Changes to a minibinder for an NmrA-like family protein

Target, an NmrA-like family protein: MNVLIAGSHGQVGRHATRILAESDHGARGMVRAESQSPDITDLGAEPVVADLTGDVSHAVEGIDAIIFAAGSGGEDVWGVDRDGAITLIEAAEAEGIERFVMLSSINADRPENSPEALREYLRAKAEADEDLRESDLTHTIVRPGPLTNEDGTGRIRTGTDLERDDVEIPREDVARTLVAALGAESTYGETFELAAGDESIEEALQAPLDG

Starting binder, 64 residues: MAEPLDPEFVFRRFSALKNRERAEAGLPPLTDEEMAEAGAQSWKRSGFNVDDYREVAARVLARR

A model of the two together, with the target as the first chain:
């Protein structure tokens, strides 16, 4: 598949971009500024300059699937994290792209049960997630727990209500899961929580998600 | 840019919001020790593991 990564220069997004570039998939990495393009080329992918607050139609030309891993870092959750996702969902529908994998967050279904600092972000992600579910796209929504920068192990666990005291996950394994979800039919139309665990990504994605 | 579930980002955002809230109430900003404890209590109320978060908070405050 030819895959567009929105947020390709981000900490999860750069792992996803590299993994795609090393695979049989084609990788197009969306960046906000031309100065970031060499970093995407260095990962082995094709850069495209597009801003999620503007027109993205050129970025989706010839694309088969989208991974949305973009975020504002909390600075504009309604304009980027919500409305940016909606813009790309609509561009995908207009181009006839069917596959969309969303990087969401644990607790997006329960923002008030989260640290105060995250509540506005989680509400914005919840609205983006719901817009994706209501779309014509074949979606997968991945909700990782707190991110770490340790090397990925390639071993995860998934569920619909994981115990919150043990849900950390390396960014690299989040990216591996997003890429693996593209072709994993068991994840089509699904939302699941994601943490470090003991199963291979392939096994975890095939398991029943009603944990 | 950091993802929102990055614990360092969460602590920095918590600290900024807490200090803004106190300034609007006419109160002095929290000390570093008070801020770390308040952040840990917020994290713990969500059910997340607090031990790693306290270490993150200490690192963030030490770098300022």
């Amino acid at each position: 598949m030819n895959v567009l990564i929105a947020g390709s220069h981000g900490q999860v997004g750069r792992h996803a971009t590299r993994i795609l570039a090393e695979s049989d998939h084609g990788a197009r990495g969306m960046v906000r500024a031309e100065s970031q393009s060499p970093d995407i080329t260095d990962l082995g992918a094709e850069p495209v300059v597009a801003d999620l607050t503007g027109d993205v139609s050129h970025a989706v030309e010839g694309i088969d699937a989208i991974i949305f891993a973009a975020g504002s870092g909390g600075e504009d959750v309604w304009g980027v994290d919500r409305d940016g996702a909606i813009t790309l969902i609509e561009a995908a529908e207009a181009e006839g792209i069917e596959r969309f994998v969303m990087l969401s967050s644990i607790n997006a279904d329960r923002p008030e049960n989260s640290p105060e600092a995250l509540r506005e972000y989680l509400r914005a992600k919840a609205e983006a997630d719901e817009d994706l579910r209501e779309s014509d796209l074949t979606h997968t929504i991945v909700r990782p727990g707190p991110l770490t920068n340790e090397d990925g192990t390639g071993r995860i666990r998934t569920g619909t209500d994981l115990e919150r005291d043990d849900v950390e996950i390396p960014r690299e394994d989040v990216a591996r899961t997003l890429v693996a979800a593209l072709g994993a039919e068991s994840t089509y139309g699904e939302t699941f929580e994601l943490a470090a665990g003991d199963e291979s990504i392939e096994e975890a994605l095939q398991a029943p998600l009603d944990g | 840019m950091a993802e929102p579930l990055d614990p360092e980002f969460v602590f920095r955002r918590f600290s900024a919001l807490k200090n803004r809230e106190r300034a609007e109430a006419g109160l002095p900003p929290l000390t570093d020790e008070e801020m770390a404890e308040a952040g840990a209590q917020s994290w713990k109320r969500s059910g997340f593991n607090v031990d790693d978060y306290r270490e993150v908070a200490a690192r963030v405050l030490a770098r300022r």

Every structure and outcome here is a model's prediction, not an experimental result.

1. Q: Is the F9I, N49Q variant predicted to bind less well than the baseline, the best design so far? A: Yes, less well, so the starting binder stays. Its Phe9 rests against target Gly73 and Gly74, and its loop residue Asn49 touches target Asp165. The variant has no reliable placement on the target, and the loss of the flat ring cannot be separated from the lengthening of the amide side chain.

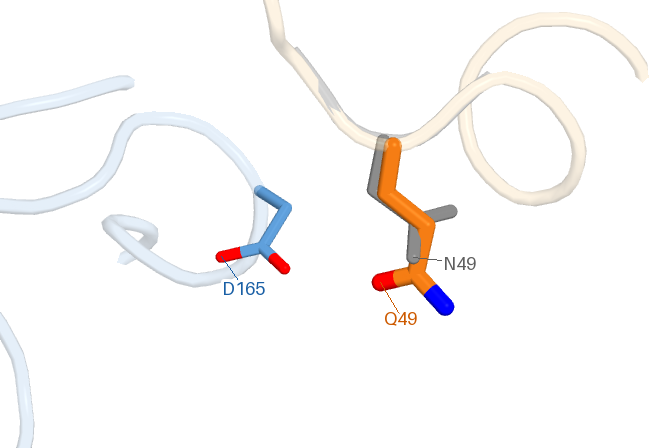
N49Q beside target Asp165, with the old side chain gray, the new one orange and the target's residues blue. Dashes in these pictures mark polar contacts in a single prediction; the discussion ignores those that don't recur across predictions.

2. Q: If you tried V10R, what outcome would you anticipate? A: A large decline in predicted binding. Val10, in the binder's first helix, meets target Leu118. The arginine variant cannot be positioned with confidence, probably because a long, charged side chain suits this nonpolar contact poorly.

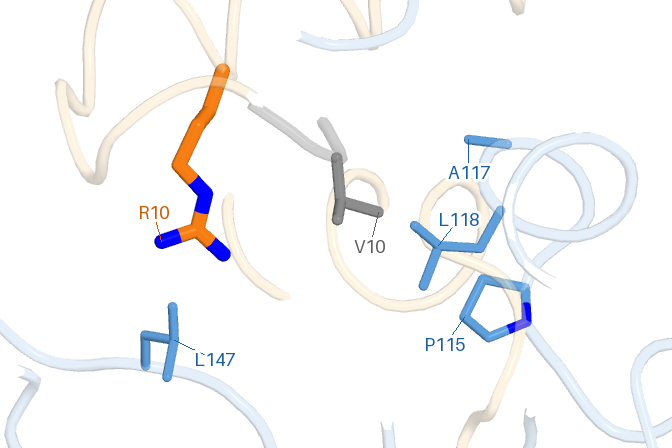
V10R laid onto the earlier design's pose, near target Pro115, Ala117, Leu118 and Leu147.

3. Q: I'm deciding whether to order F48M. Should it bind better or worse than the baseline? A: Worse; predicted binding drops. Binder Phe48 reaches from a loop into a largely nonpolar pocket formed by target Ile106, Pro115, Pro146, Arg164 and Val167. With methionine the binding arrangement is uncertain, which suggests that a flexible hydrophobic chain cannot replace the rigid ring.

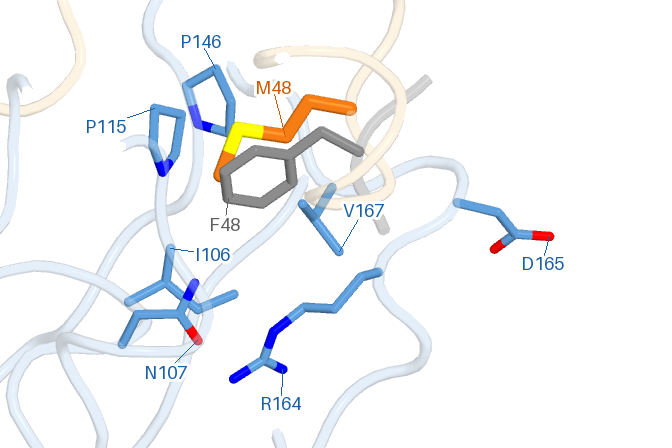
F48M among target Ile106, Pro115, Pro146, Arg164 and Val167.

4. Q: Is F48V expected to bind less well than the baseline? A: Yes, less well, and again no trustworthy pose emerges. Valine is nonpolar but short and branched, so it probably leaves empty much of the pocket that binder Phe48 fills.

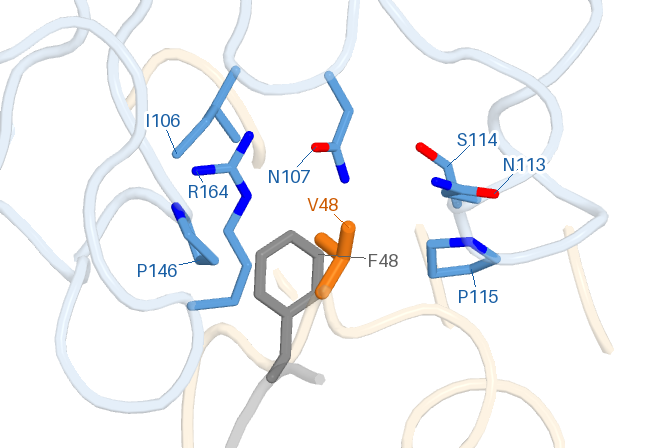
F48V laid onto the earlier design's pose, near target Ile106, Pro115, Pro146 and Arg164.

5. Q: What would you anticipate from A2R together with F9T? A: A decline in predicted binding. Binder Ala2 only grazes target Gln11 and Gly73, while binder Phe9 covers target Gly73 and Gly74. The variant's placement is unclear, and either the added bulk and charge or the missing ring could be responsible.

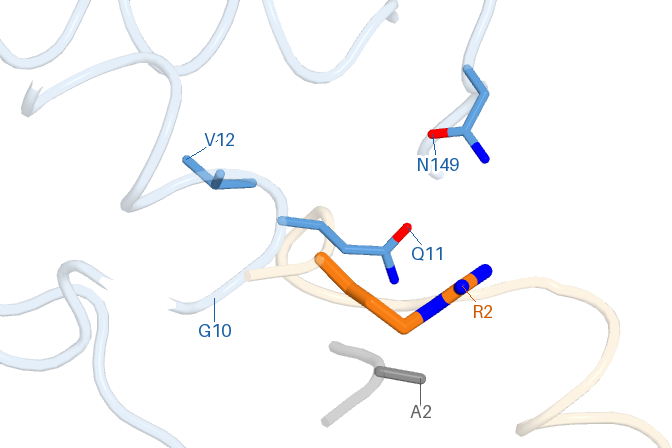
A2R laid onto the earlier design's pose, near target Gly10, Gln11, Val12 and Asn149.

6. Q: I'm considering S46T. Should it bind better or worse? A: Worse, by prediction. Ser46, in the binder's second helix, hydrogen-bonds to the backbone of target Asn113 and lies against Ser114 and Pro115. Threonine keeps the hydroxyl yet gives no dependable pose, so its extra methyl group may crowd a tight spot.

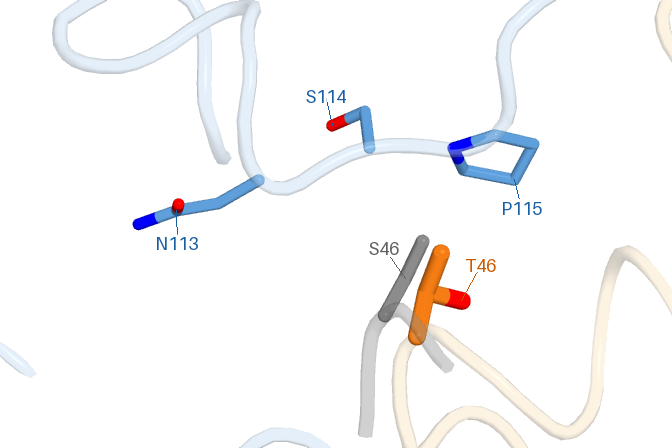
S46T beside target Asn113, Ser114 and Pro115.

7. Q: Is the L5E, F48Y variant predicted to bind less well than the baseline? A: Yes, less well. Binder Leu5 contacts target Ser105, Ile106, Leu118, Gly145 and Pro146, and its backbone hydrogen-bonds to that of target Leu147. Glutamate brings charge to this mostly nonpolar patch, while tyrosine adds a hydroxyl to the ring at binder position 48. Either could be costly, and the pose is too uncertain to show new contacts.

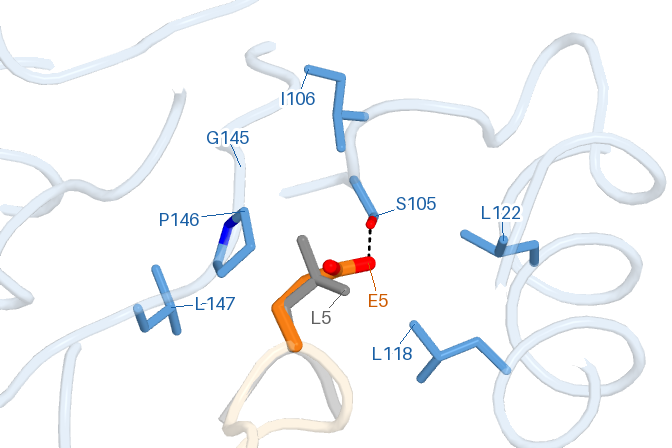
L5E among target Ile106, Leu118, Pro146 and Leu147.

8. Q: If you tried N49A, what would you expect? A: A decline in computed binding, with no well-defined pose. Alanine removes the amide side chain of binder Asn49, which lies against target Asp165. Asparagine may help to hold that contact or to shape the binder's loop.

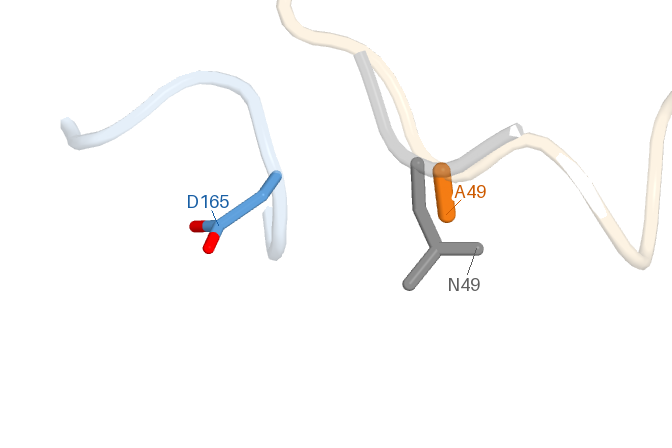
N49A beside target Asp165.

9. Q: I'm deciding whether to order S46A. Should it bind better or worse? A: Better; predicted binding improves, and this becomes the baseline. Binder Ala46 gives up the hydrogen bond to target Asn113 but stays against Ser114 and Pro115. Binder Leu17 also loses touch with target Ala117. Lost contacts do not explain a gain, but alongside S46T the result suggests that small size matters more here than a hydroxyl. Alanine also favors helices.

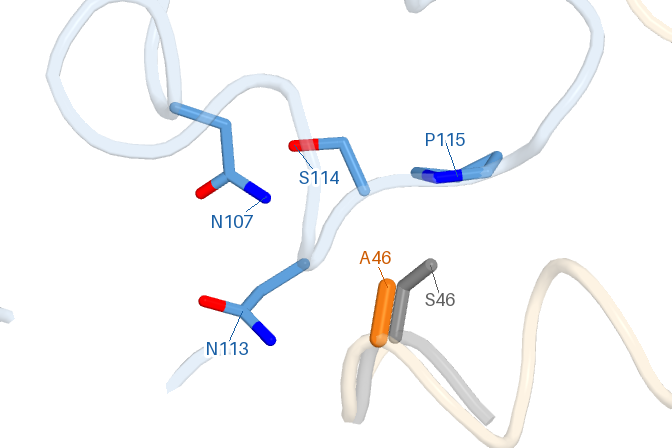
S46A near target Asn107, Asn113, Ser114 and Pro115.

10. Q: Is E3R expected to bind less well than the baseline? A: Yes, less well. Glu3, in the binder's opening strand, forms a salt bridge with target Arg171, hydrogen-bonds to the backbone of Gln11 and Val12, and touches Leu147. Arginine keeps only the Leu147 contact, though binder Asn49 picks up contact with target Asp165. Reversing the charge that paired with Arg171 is the likely cost.

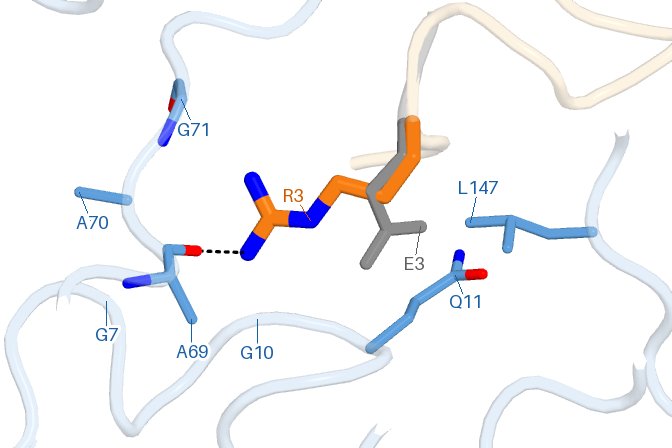
E3R near target Gly10, Gln11, Gly71 and Leu147.

11. Q: What would you anticipate from F9Y with D52R? A: An improvement in predicted binding, and both changes are carried forward. In the binder's third helix, Asp52 sits near the like-charged target Glu168, whereas Arg52 forms a salt bridge with it. Binder Tyr9 keeps a ring on target Gly74 but leaves Gly73. Elsewhere, binder Phe48 reaches target Asn107 and binder Asn49 hydrogen-bonds to the backbone of target Asp165, while binder Glu3 and Arg13 lose bonds to the target backbone at Gln11 and Gly74. Turning repulsion into attraction is a plausible reason, but neither change is tested alone.

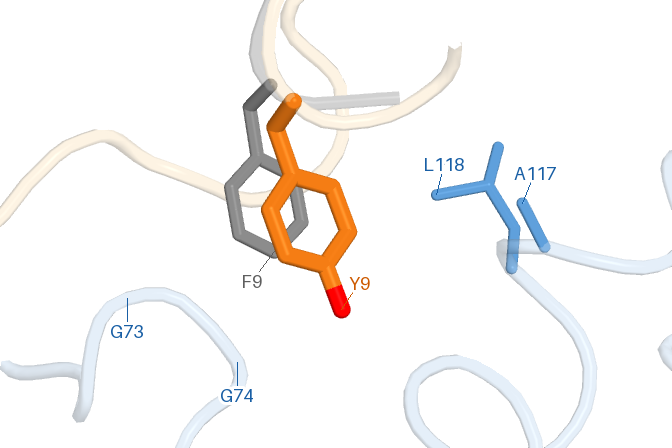
F9Y near target Gly73, Gly74, Ala117 and Leu118.

12. Q: I'm weighing F48Q. Should it bind better or worse? A: Far worse; predicted binding drops sharply and the pose becomes unreliable. Glutamine replaces binder Phe48's ring with a polar amide, which is probably hard to bury among target Ile106, Pro115, Pro146 and Val167.

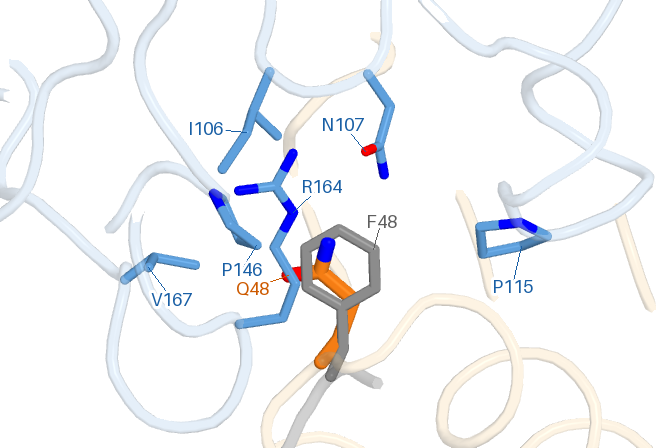
F48Q among target Ile106, Pro115, Pro146 and Val167.

13. Q: Is S42H predicted to bind less well than the baseline? A: Yes, much less well. Ser42, in the binder's second helix, hydrogen-bonds to target Glu116. Histidine bonds to that residue's backbone and presses against it and Pro115. Binder Met1 gains contact with target Gly73, but binder Arg45 loses its salt bridge to Glu116 and binder Phe48 leaves target Asn107. The ring may be too bulky, though the contacts do not explain so large a drop.

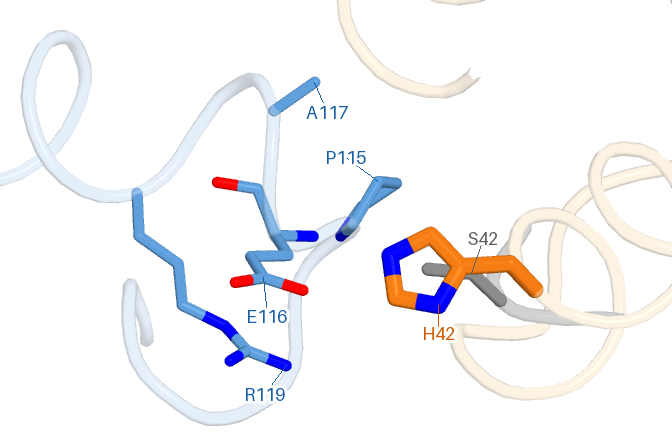
S42H near target Pro115, Glu116, Ala117 and Arg119.

14. Q: If you tried L5G with S42D, what would you anticipate? A: An improvement in computed binding, so both join the baseline. Binder Gly5 sheds leucine's contacts with target Ile106, Gly145 and Pro146 but keeps the backbone bond to Leu147. Binder Pro4 now meets target Gly73 and Gly74, while binder Glu3 leaves target Val12. Binder Asp42 makes much the same contacts as histidine did, despite the like charge of target Glu116. Binder Arg45 again loses its salt bridge, this time bonding to the backbone of target Ser114. Glycine may let the loop settle differently, but neither change can be credited alone.

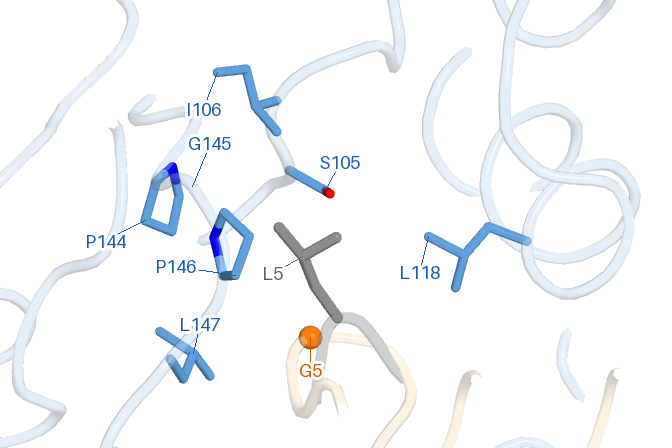
L5G near target Ile106, Gly145, Pro146 and Leu147.

15. Q: I'm deciding whether to order P7I. Should it bind better or worse? A: Better; predicted binding improves, and the change is kept. Early in the binder's first helix, Ile7 touches target Pro146 as proline did, and binder Arg13 gains a hydrogen bond to the backbone of target Ala117. Isoleucine may offer a better nonpolar fit or free the helix to shift slightly.

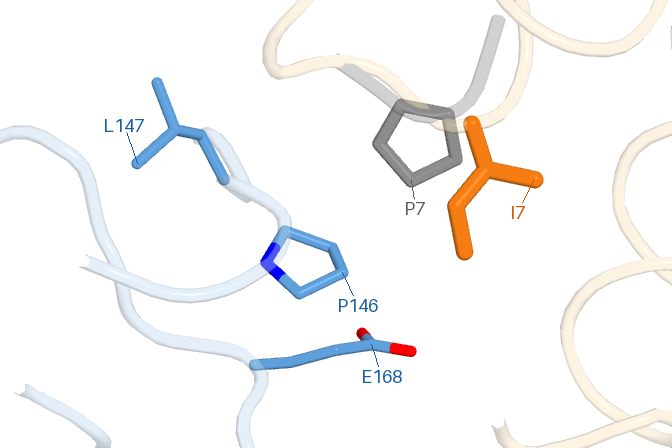
P7I near target Pro146, Leu147 and Glu168.

16. Q: Is F48W expected to bind less well than the baseline? A: Yes, less well. Binder Trp48 retains most of phenylalanine's contacts but misses target Val167. Binder Gly47 loses its backbone bond to target Asp165, and binder Arg45 its bond to target Ser114, although binder Val10 gains contact with target Ala117. The larger ring seems to push its neighbors out of position.

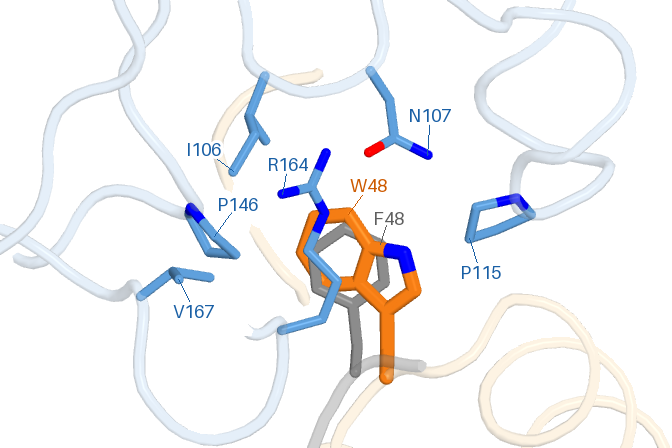
F48W among target Ile106, Pro115, Pro146, Arg164 and Val167.

17. Q: What would you anticipate from R13K? A: Essentially no change in predicted binding, so the baseline keeps arginine. Binder Lys13 still touches target Ala117 but lacks arginine's hydrogen bond to that backbone and its salt bridge with target Glu120. Those interactions apparently add little, which cautions against crediting that bond for the P7I gain.

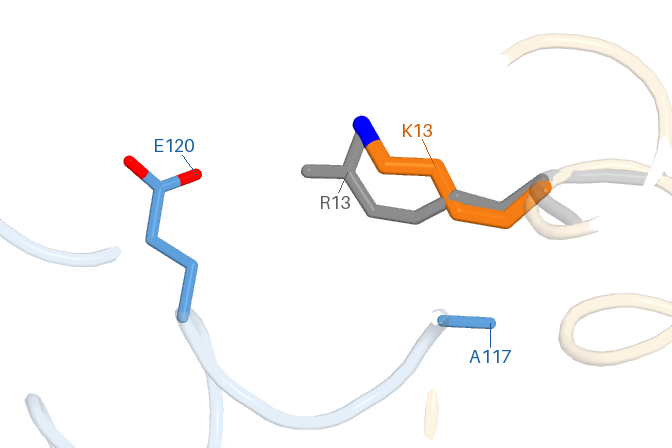
R13K beside target Ala117 and Glu120.

18. Q: I'm considering E3D. Should it bind better or worse? A: Neither; the prediction is about the same, and glutamate stays. Binder Asp3 loses some packing against target Gln11 but keeps the hydrogen bond to it and the salt bridge with target Arg171. Together with E3R, this suggests that charge matters more than length.

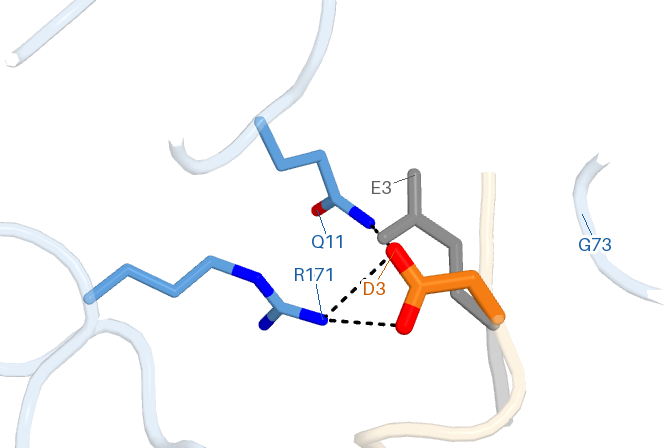
E3D near target Gln11, Gly73 and Arg171.

The best design is variant 15, which carries L5G, P7I, F9Y, S42D, S46A and D52R. It is predicted to bind far better than the start, with a confidently modelled interface.

Final binder: MAEPGDIEYVFRRFSALKNRERAEAGLPPLTDEEMAEAGAQDWKRAGFNVDRYREVAARVLARR

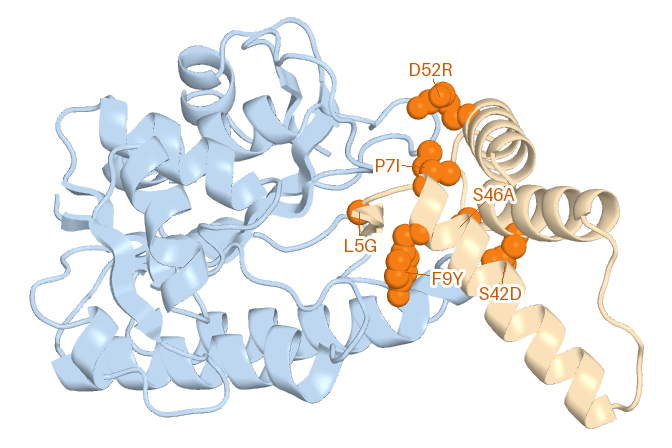
The final complex, with the target pale blue, the binder pale orange and the side chains that differ from the start as orange spheres.

The predictions favor phenylalanine at binder position 48, in the pocket around target Ile106, Pro115 and Pro146; smaller, more flexible, polar and larger replacements all fare worse. Nearby, they favor alanine at binder 46 and asparagine at binder 49, with the backbone of binder Gly47 bonded to target Asp165. Toward the binder's N-terminus, they favor an acid at 3 for target Arg171, isoleucine at 7 against target Pro146 and valine at 10 against target Leu118. Arginine and lysine serve about equally at binder 13.

Other preferences come only from paired changes: an aromatic ring at binder 9 over target Gly74 with arginine at binder 52 opposite target Glu168, and glycine at binder 5, bonded through its backbone to target Leu147, with aspartate at binder 42. Binder Asp6 and Trp43 also contribute contacts, with target Arg171 and the two prolines respectively, but are never varied. The predictions argue against arginine at binder 3 or 10, added bulk at 46, and histidine at 42.